Student: Which surface of the target does this binder cover?

Tutor: The target is a PTS sugar transporter subunit IIA from an Acidobacteriota bacterium. The binder lies across one of its helices and reaches the neighboring strand and loops.

Student: The target's sequence is: MRLANLTHPELIFPHLAGSDRPTVLRAFADRLAEVSPVADAEDLYRRLCEREDLSSTGIGSGVAIPHCKMNGLSEVVVAIGLCEHPVDFDADDGEPVDLLFLLVSPEDAPAEHLQSLSAISKWVKANQHVEKIRQLDDAESIYELLERETD

The starting design, an 85-residue helical minibinder, is: SSSRRRLTPEEQEEEAEDRRLMRRMDRLIDLYEYVLFNGGEIVAEEAEDEEEAERRVEEMLEQILERNQPLVDEYERRQRARAAQ

In silico complex, binder last:
Amino acid sequence: MRLANLTHPELIFPHLAGSDRPTVLRAFADRLAEVSPVADAEDLYRRLCEREDLSSTGIGSGVAIPHCKMNGLSEVVVAIGLCEHPVDFDADDGEPVDLLFLLVSPEDAPAEHLQSLSAISKWVKANQHVEKIRQLDDAESIYELLERETD
Amino acid sequence: SSSRRRLTPEEQEEEAEDRRLMRRMDRLIDLYEYVLFNGGEIVAEEAEDEEEAERRVEEMLEQILERNQPLVDEYERRQRARAAQ
Repeated sequence: MRLANLTHPELIFPHLAGSDRPTVLRAFADRLAEVSPVADAEDLYRRLCEREDLSSTGIGSGVAIPHCKMNGLSEVVVAIGLCEHPVDFDADDGEPVDLLFLLVSPEDAPAEHLQSLSAISKWVKANQHVEKIRQLDDAESIYELLERETD
Repeated sequence: SSSRRRLTPEEQEEEAEDRRLMRRMDRLIDLYEYVLFNGGEIVAEEAEDEEEAERRVEEMLEQILERNQPLVDEYERRQRARAAQ
């Protein structure tokens, strides 16, 4: 599964607002709802917070993978956010988060959900990908990086 | 259409079984996500067919969780602590 196939430049937000975790998740939900017809922004925000409350989605090195399931989707949606300011996500390494991969999945496709999470995690853990993405400041450049750097 | 239809005993049992399967899957997914985010070993057969992947997802999850028992135990401890609050 290729990460670039799960997202689109319109789903990449290089200047995501917010000074704490709830505020960043709300900003992300609002931006996604503007470009995706399947999400109620308030419902999306609530589901993201409910998932985050189970355990942090911060995976270390300034990266988090907020995610949830929603009704009405026929396929997963991946959005990417670069925060204007690093925020605390309660990550195990104690580092604040500035790079978010948001995953929204259909409720009836658990395998696609898990494959997408794994694809994001593998891409993020690959050498230099996170460092490269932080040097970019526009959606098209970030998307081009995803197309070029697989695995 | 009628406003409501009473389920037969067989239909009631089918609904109860469906709910049990959904709860089990939700728990397996929660455990998988914890394992994935906390440095677990994710090694599973790749399915070339998405239909096969969906059909076998529970089997795949169980195999992955068996290989990562310490993280599964840690998740369970955290969940017990949250329930006690």

How are substitutions in the binder judged?

Tutor: Each variant is compared with the baseline, the best design so far. Structures and binding changes alike come from a model's assessment of the interface, not from measurement.

Student: The first trial makes Asp30Trp and Glu33Tyr. Asp30 grazes target Leu54. Glu33 forms a salt bridge with target Arg51, hydrogen-bonds to His67 and His113, and rests against Leu117. What happens?

Tutor: Predicted affinity falls. Trp30 meets target Leu54 and Ser55, and Tyr33 hydrogen-bonds to Thr57's backbone, but the glutamate's polar contacts vanish. The binder shifts, pulling its Phe37 off target Thr57, His67 and Leu117. These losses probably outweigh the gains.

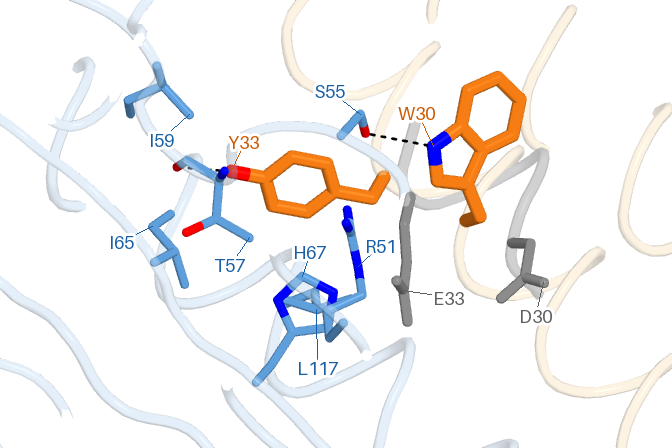
Glu33Tyr and Asp30Trp near target Arg51, Ser55 and His67, with old side chains gray, new ones orange and target residues blue. Dashes in these pictures mark polar contacts in a single prediction; the description keeps to bonds found in a majority of the models.

Student: What about Glu33Trp with Leu36Phe? Leu36 lies against target Leu117, Ser118 and Ser121.

Tutor: The predicted effect is negative. Trp33 covers target Ile65, His67 and Leu117 without the hydrogen bonds, while Phe36 reaches Ile59, Ile65, Ser121 and Lys125. The binder moves and its Phe37 loses contacts, perhaps crowded by the added rings.

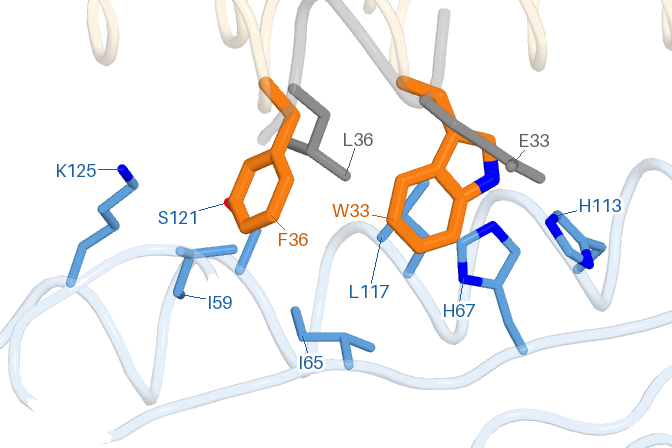
Glu33Trp and Leu36Phe near target Ile65, His67 and Leu117.

Student: And Glu33Leu with Tyr34His, where Tyr34 only brushes target Ser55?

Tutor: Predicted binding is weaker. Leu33 touches only target His67, His34 finds no steady partner, and the binder shifts. All three replacements of Glu33 lose its histidine hydrogen bonds, a plausible common cause, though each comes with a second substitution.

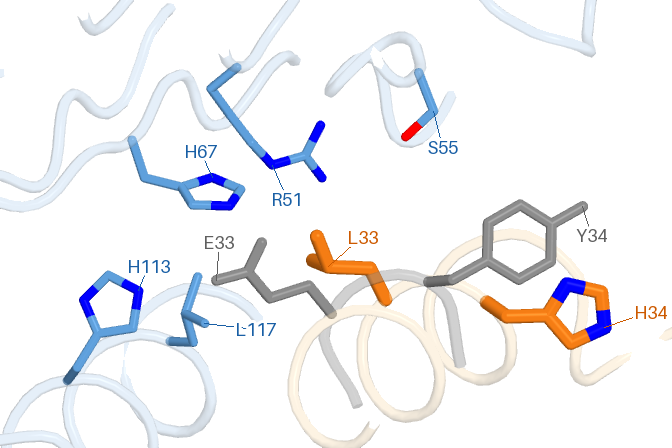
Glu33Leu and Tyr34His near target Ser55, His67 and His113.

Student: Next come Leu36Ala, at the contact with target Leu117, and Ala53Glu, where the alanine skims target Ala111 and Gln115.

Tutor: Predicted affinity falls sharply, and the binder can no longer be placed reliably. Lost hydrophobic packing or a charge crowding the interface could be responsible.

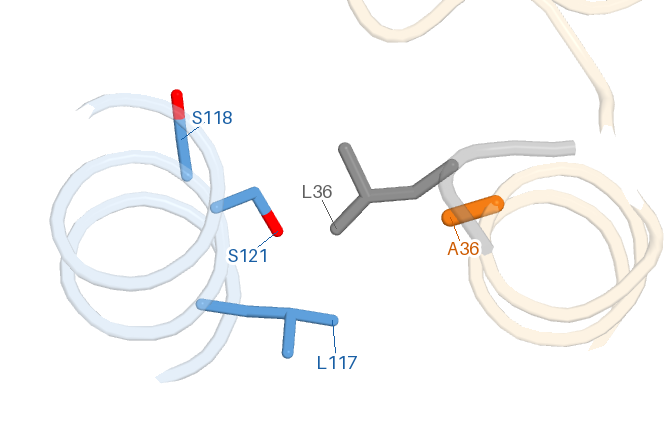
Leu36Ala near target Leu117, Ser118 and Ser121.

Student: What does Ile29Thr do alone? The isoleucine sits against target Leu114.

Tutor: It is computed to be favorable and becomes the baseline. Thr29 retains Leu114, adds target His113 and hydrogen-bonds to Pro110's backbone. The binder resettles, bringing its Met22, Met25 and Leu28 onto target Pro110, Ala111 and Leu114, although the Arg51 salt bridge goes. Threonine is branched like isoleucine but carries a hydroxyl, which likely suits the exposed backbone here.

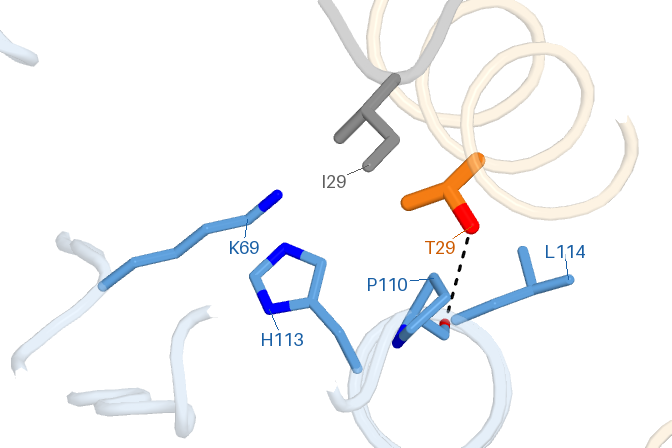
Ile29Thr near target Pro110, His113 and Leu114.

Student: On that baseline, what about Asp26Asn and Glu54Ala? Asp26 grazes target Pro110, and Glu54 now lies near target Asp93.

Tutor: Predicted affinity rises, and both are carried forward. Asn26 lightly touches target Lys69 and Pro110, and Ala54 brushes Lys125. Relief of the repulsion with Asp93 is a likely reason, but neither substitution is tested alone.

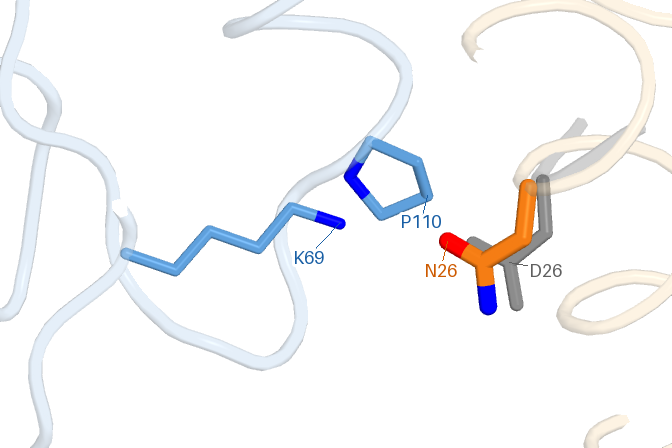
Asp26Asn near target Lys69 and Pro110.

Student: Then Glu14Gln and Gly40Lys, at positions with no steady target contact?

Tutor: Predicted binding is stronger, so both join the baseline. Gln14 stays clear, Lys40 just reaches target Ile59, Gly60 and Asp92, and binder Glu33 packs less against His67. Added positive charge may suit the acidic loop, or replacing glycine may steady the helix; the contacts alone explain little.

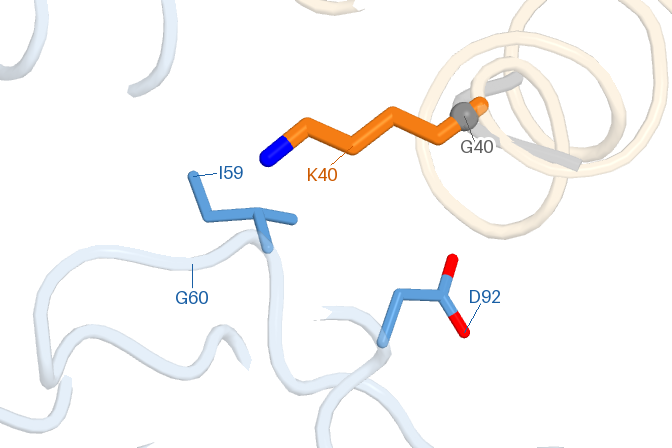
Gly40Lys near target Ile59, Gly60 and Asp92.

Student: How about Met25Phe with Leu65Ile? Met25 covers target Pro110 and Ala111, and binder Leu65 meets target Leu114.

Tutor: The predicted effect is strongly negative. Ile65 in the binder keeps Leu114 and adds target Ser118, but Phe25 holds only Pro110. Binder Leu28 and Tyr75 also lose target Leu114 and Pro110, respectively, suggesting that this hydrophobic cluster loosens.

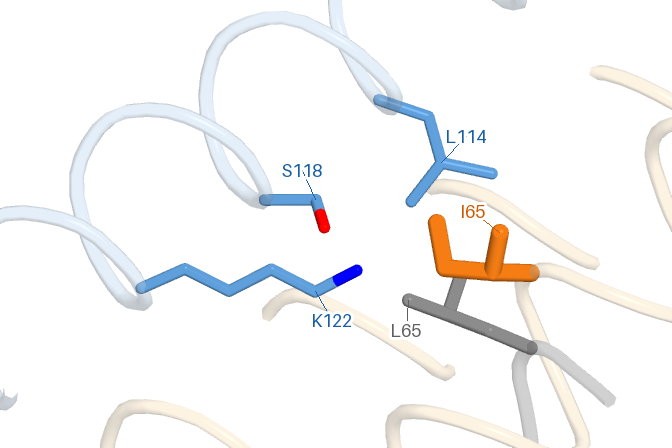
Leu65Ile near target Leu114, Ser118 and Lys122.

Student: What of Glu41Arg and Glu58Asp? Glu41 has no steady partner, and Glu58 leans on target Lys125.

Tutor: Predicted affinity is about unchanged, so the baseline stays. Arg41 reaches target Asp92, and Asp58 forms a salt bridge with Lys125. Such peripheral charges may gain little by trading water for a partner.

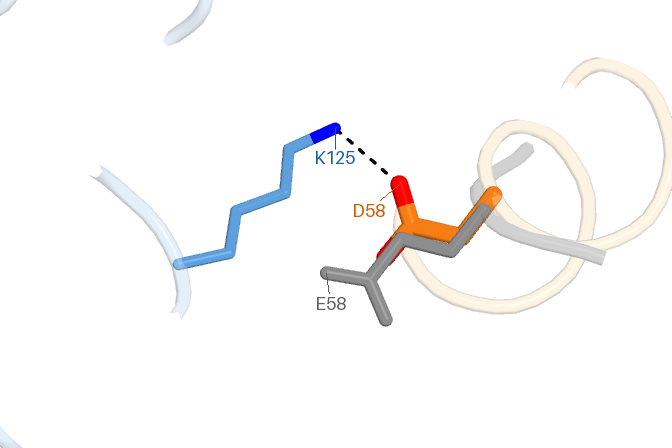
Glu58Asp beside target Lys125.

Student: Suppose Glu41Arg comes with Tyr75Trp, where the tyrosine covers target Pro110 and Ala111.

Tutor: The predicted effect is neutral, and neither is kept. Arg41 forms a salt bridge with target Asp92, but Trp75 holds only Pro110, and binder Thr29 loses its hydrogen bond. Gains and losses may cancel.

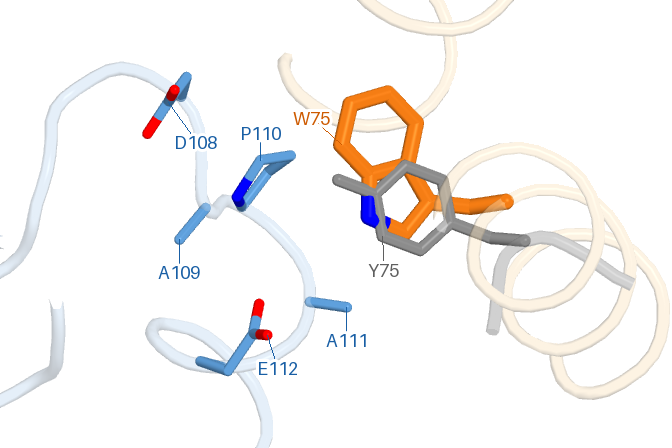
Tyr75Trp near target Pro110, Ala111 and Glu112.

Student: And Met25Leu alone, at the contact with target Pro110 and Ala111?

Tutor: That is computed to be unfavorable. Like phenylalanine, leucine loses Ala111, and binder Leu28 and Tyr75 again lose contacts. Salt bridges to target Arg51 and Lys125 appear without compensating. Methionine's flexible, unbranched chain probably fits this spot better.

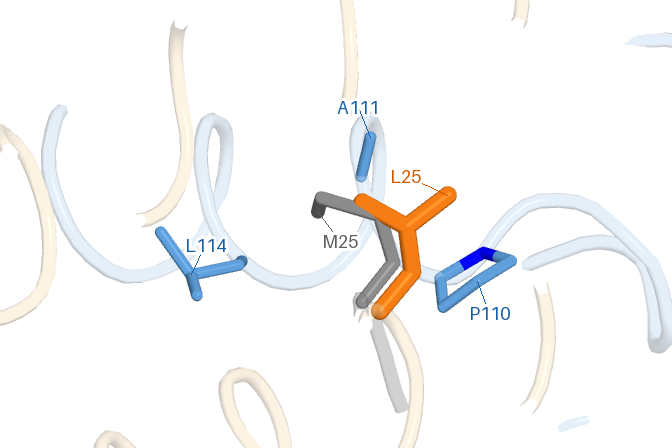
Met25Leu near target Pro110, Ala111 and Leu114.

Student: Tyr32 spans target Leu114, Leu117 and Ser118. What does Tyr32Leu do?

Tutor: Predicted binding is much weaker, and no dependable bound arrangement emerges. This substitution comes alone, so the tyrosine matters, presumably because its broad ring covers a stretch of helix that leucine cannot.

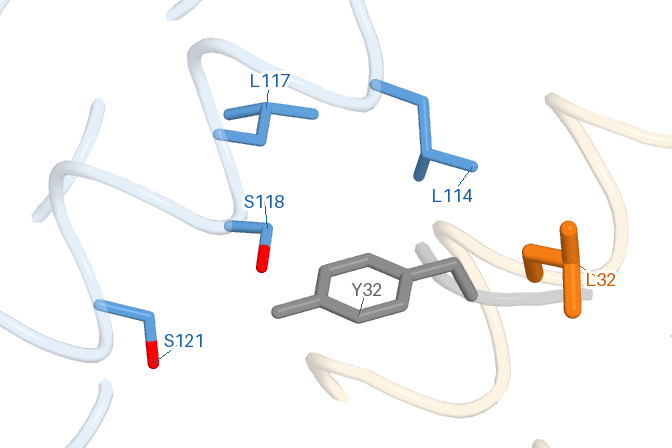
Tyr32Leu near target Leu114, Leu117 and Ser118.

Student: Next are Thr29Trp and Leu65Val. Thr29 bonds to target Pro110's backbone and touches His113 and Leu114, while binder Leu65 also meets Leu114.

Tutor: Predicted affinity falls steeply. Trp29 spreads across target His67, His113, Leu114 and Leu117 but lacks the backbone bond. Val65 loses contact, and binder Glu33 no longer bonds to His113. Either the added bulk or the shortened side chain could be the cause.

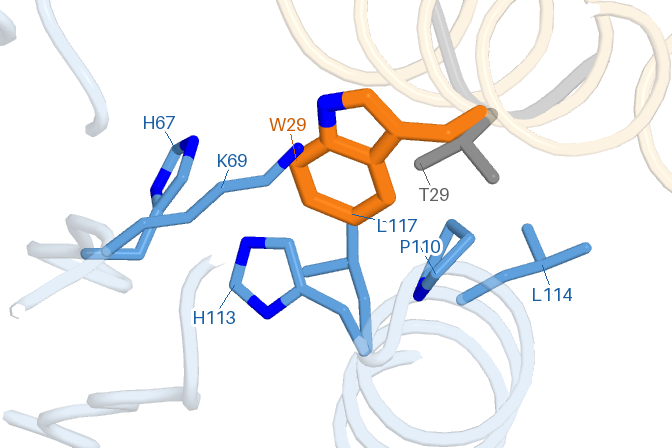
Thr29Trp near target His67, Pro110, His113 and Leu114.

Student: What about Glu52Asp? Glu52 has no lasting contact with the target.

Tutor: Predicted binding holds about level, leaving the baseline in place. Asp52 also makes no contact and carries the same charge.

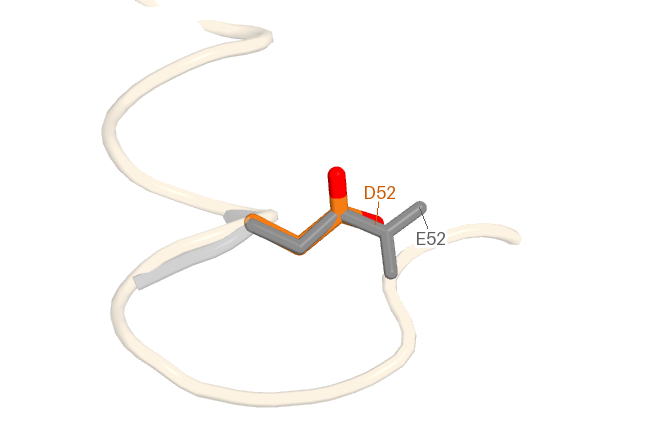
Glu52Asp, with no target residue close enough to draw.

Student: Now Met25Leu is paired with Glu50Pro. Met25 covers target Pro110 and Ala111, and Glu50 sits near the like-charged target Asp93.

Tutor: The predicted effect is negative. Pro50 removes that repulsion, but Leu25 again misses Ala111, and binder Glu33 loses its His113 bond and Leu117 contact. Met25Leu could account for the decline, though proline can also disturb a helix.

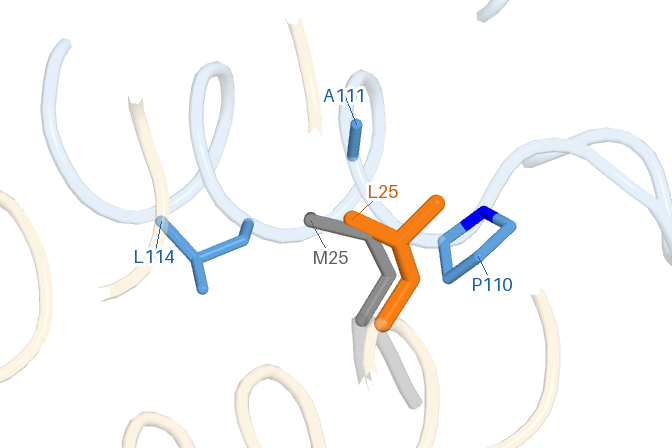
Met25Leu near target Pro110, Ala111 and Leu114.

Student: And Leu61Phe? In this baseline, Leu61 only grazes target Ser121.

Tutor: It is computed to be highly unfavorable. Phe61 merely brushes target Lys125, and the contacts do not explain so large a drop. The ring might disrupt packing between the binder's own helices.

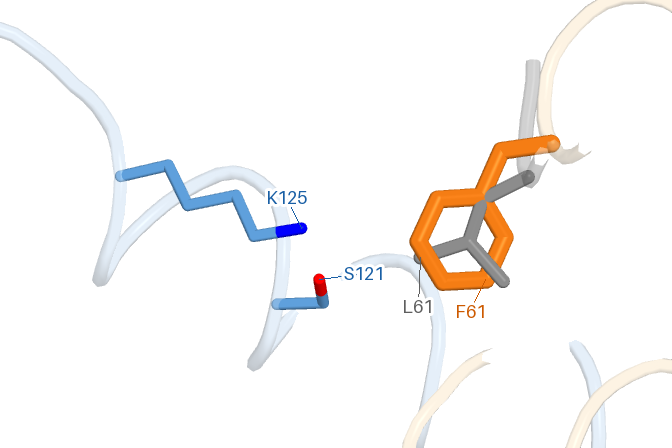
Leu61Phe near target Ser121 and Lys125.

Student: What does Glu17Thr do, given that Glu17 has no steady target partner?

Tutor: Predicted affinity hardly moves, and the substitution is not kept. Thr17 also stays off the target, and added packing by binder Glu33 and Phe37 brings no evident benefit.

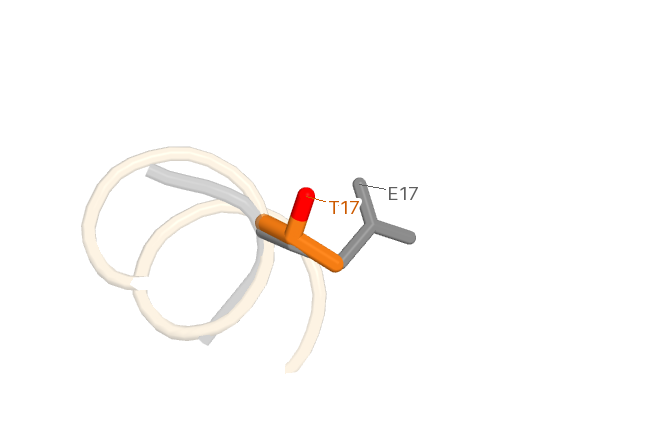
Glu17Thr, with no target residue close enough to draw.

Student: Which design comes out best?

Tutor: The one carrying Glu14Gln, Asp26Asn, Ile29Thr, Gly40Lys and Glu54Ala. Its predicted binding is far stronger than the starting design's, and its interface is modelled with confidence.

Its sequence is: SSSRRRLTPEEQEQEAEDRRLMRRMNRLTDLYEYVLFNGKEIVAEEAEDEEEAARRVEEMLEQILERNQPLVDEYERRQRARAAQ

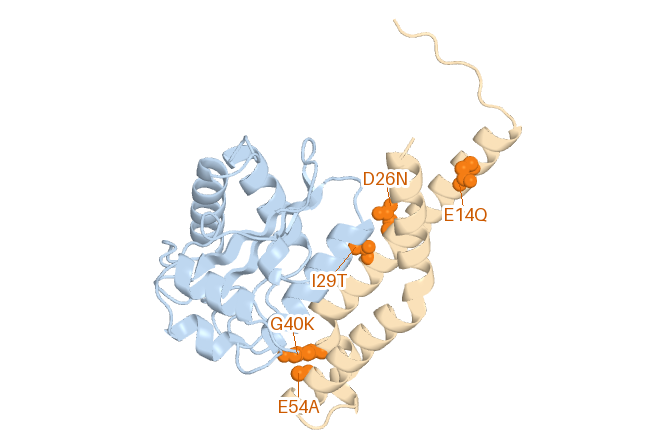
The final complex, with the target pale blue, the binder pale orange and side chains that differ from the start as orange spheres.

Student: So what does this target want from a binder?

Tutor: The predictions favor closely fitted hydrophobic cover along the target helix from Pro110 to Ser118. On the binder, that means flexible methionine at 25 over target Pro110 and Ala111, and tyrosine at 32 over Leu114 and Leu117. Binder Leu28, Leu65 and Tyr75 complete that cover, while Leu36 and Phe37 extend it toward target Ile59 and Ile65.

They also favor well-placed hydrogen bonds: a small hydroxyl-bearing residue at binder position 29 for target Pro110's backbone, and probably glutamate at 33 for His67 and His113. Less negative charge facing target Asp92 and Asp93 may help, although that evidence comes from paired substitutions.

The predictions argue against shrinking binder Tyr32, swapping Met25 for leucine or putting phenylalanine at 61, and more tentatively against large rings at 29 or 33 and alanine at 36. Extra peripheral salt bridges bring no clear predicted gain, and they do not make up for lost central packing.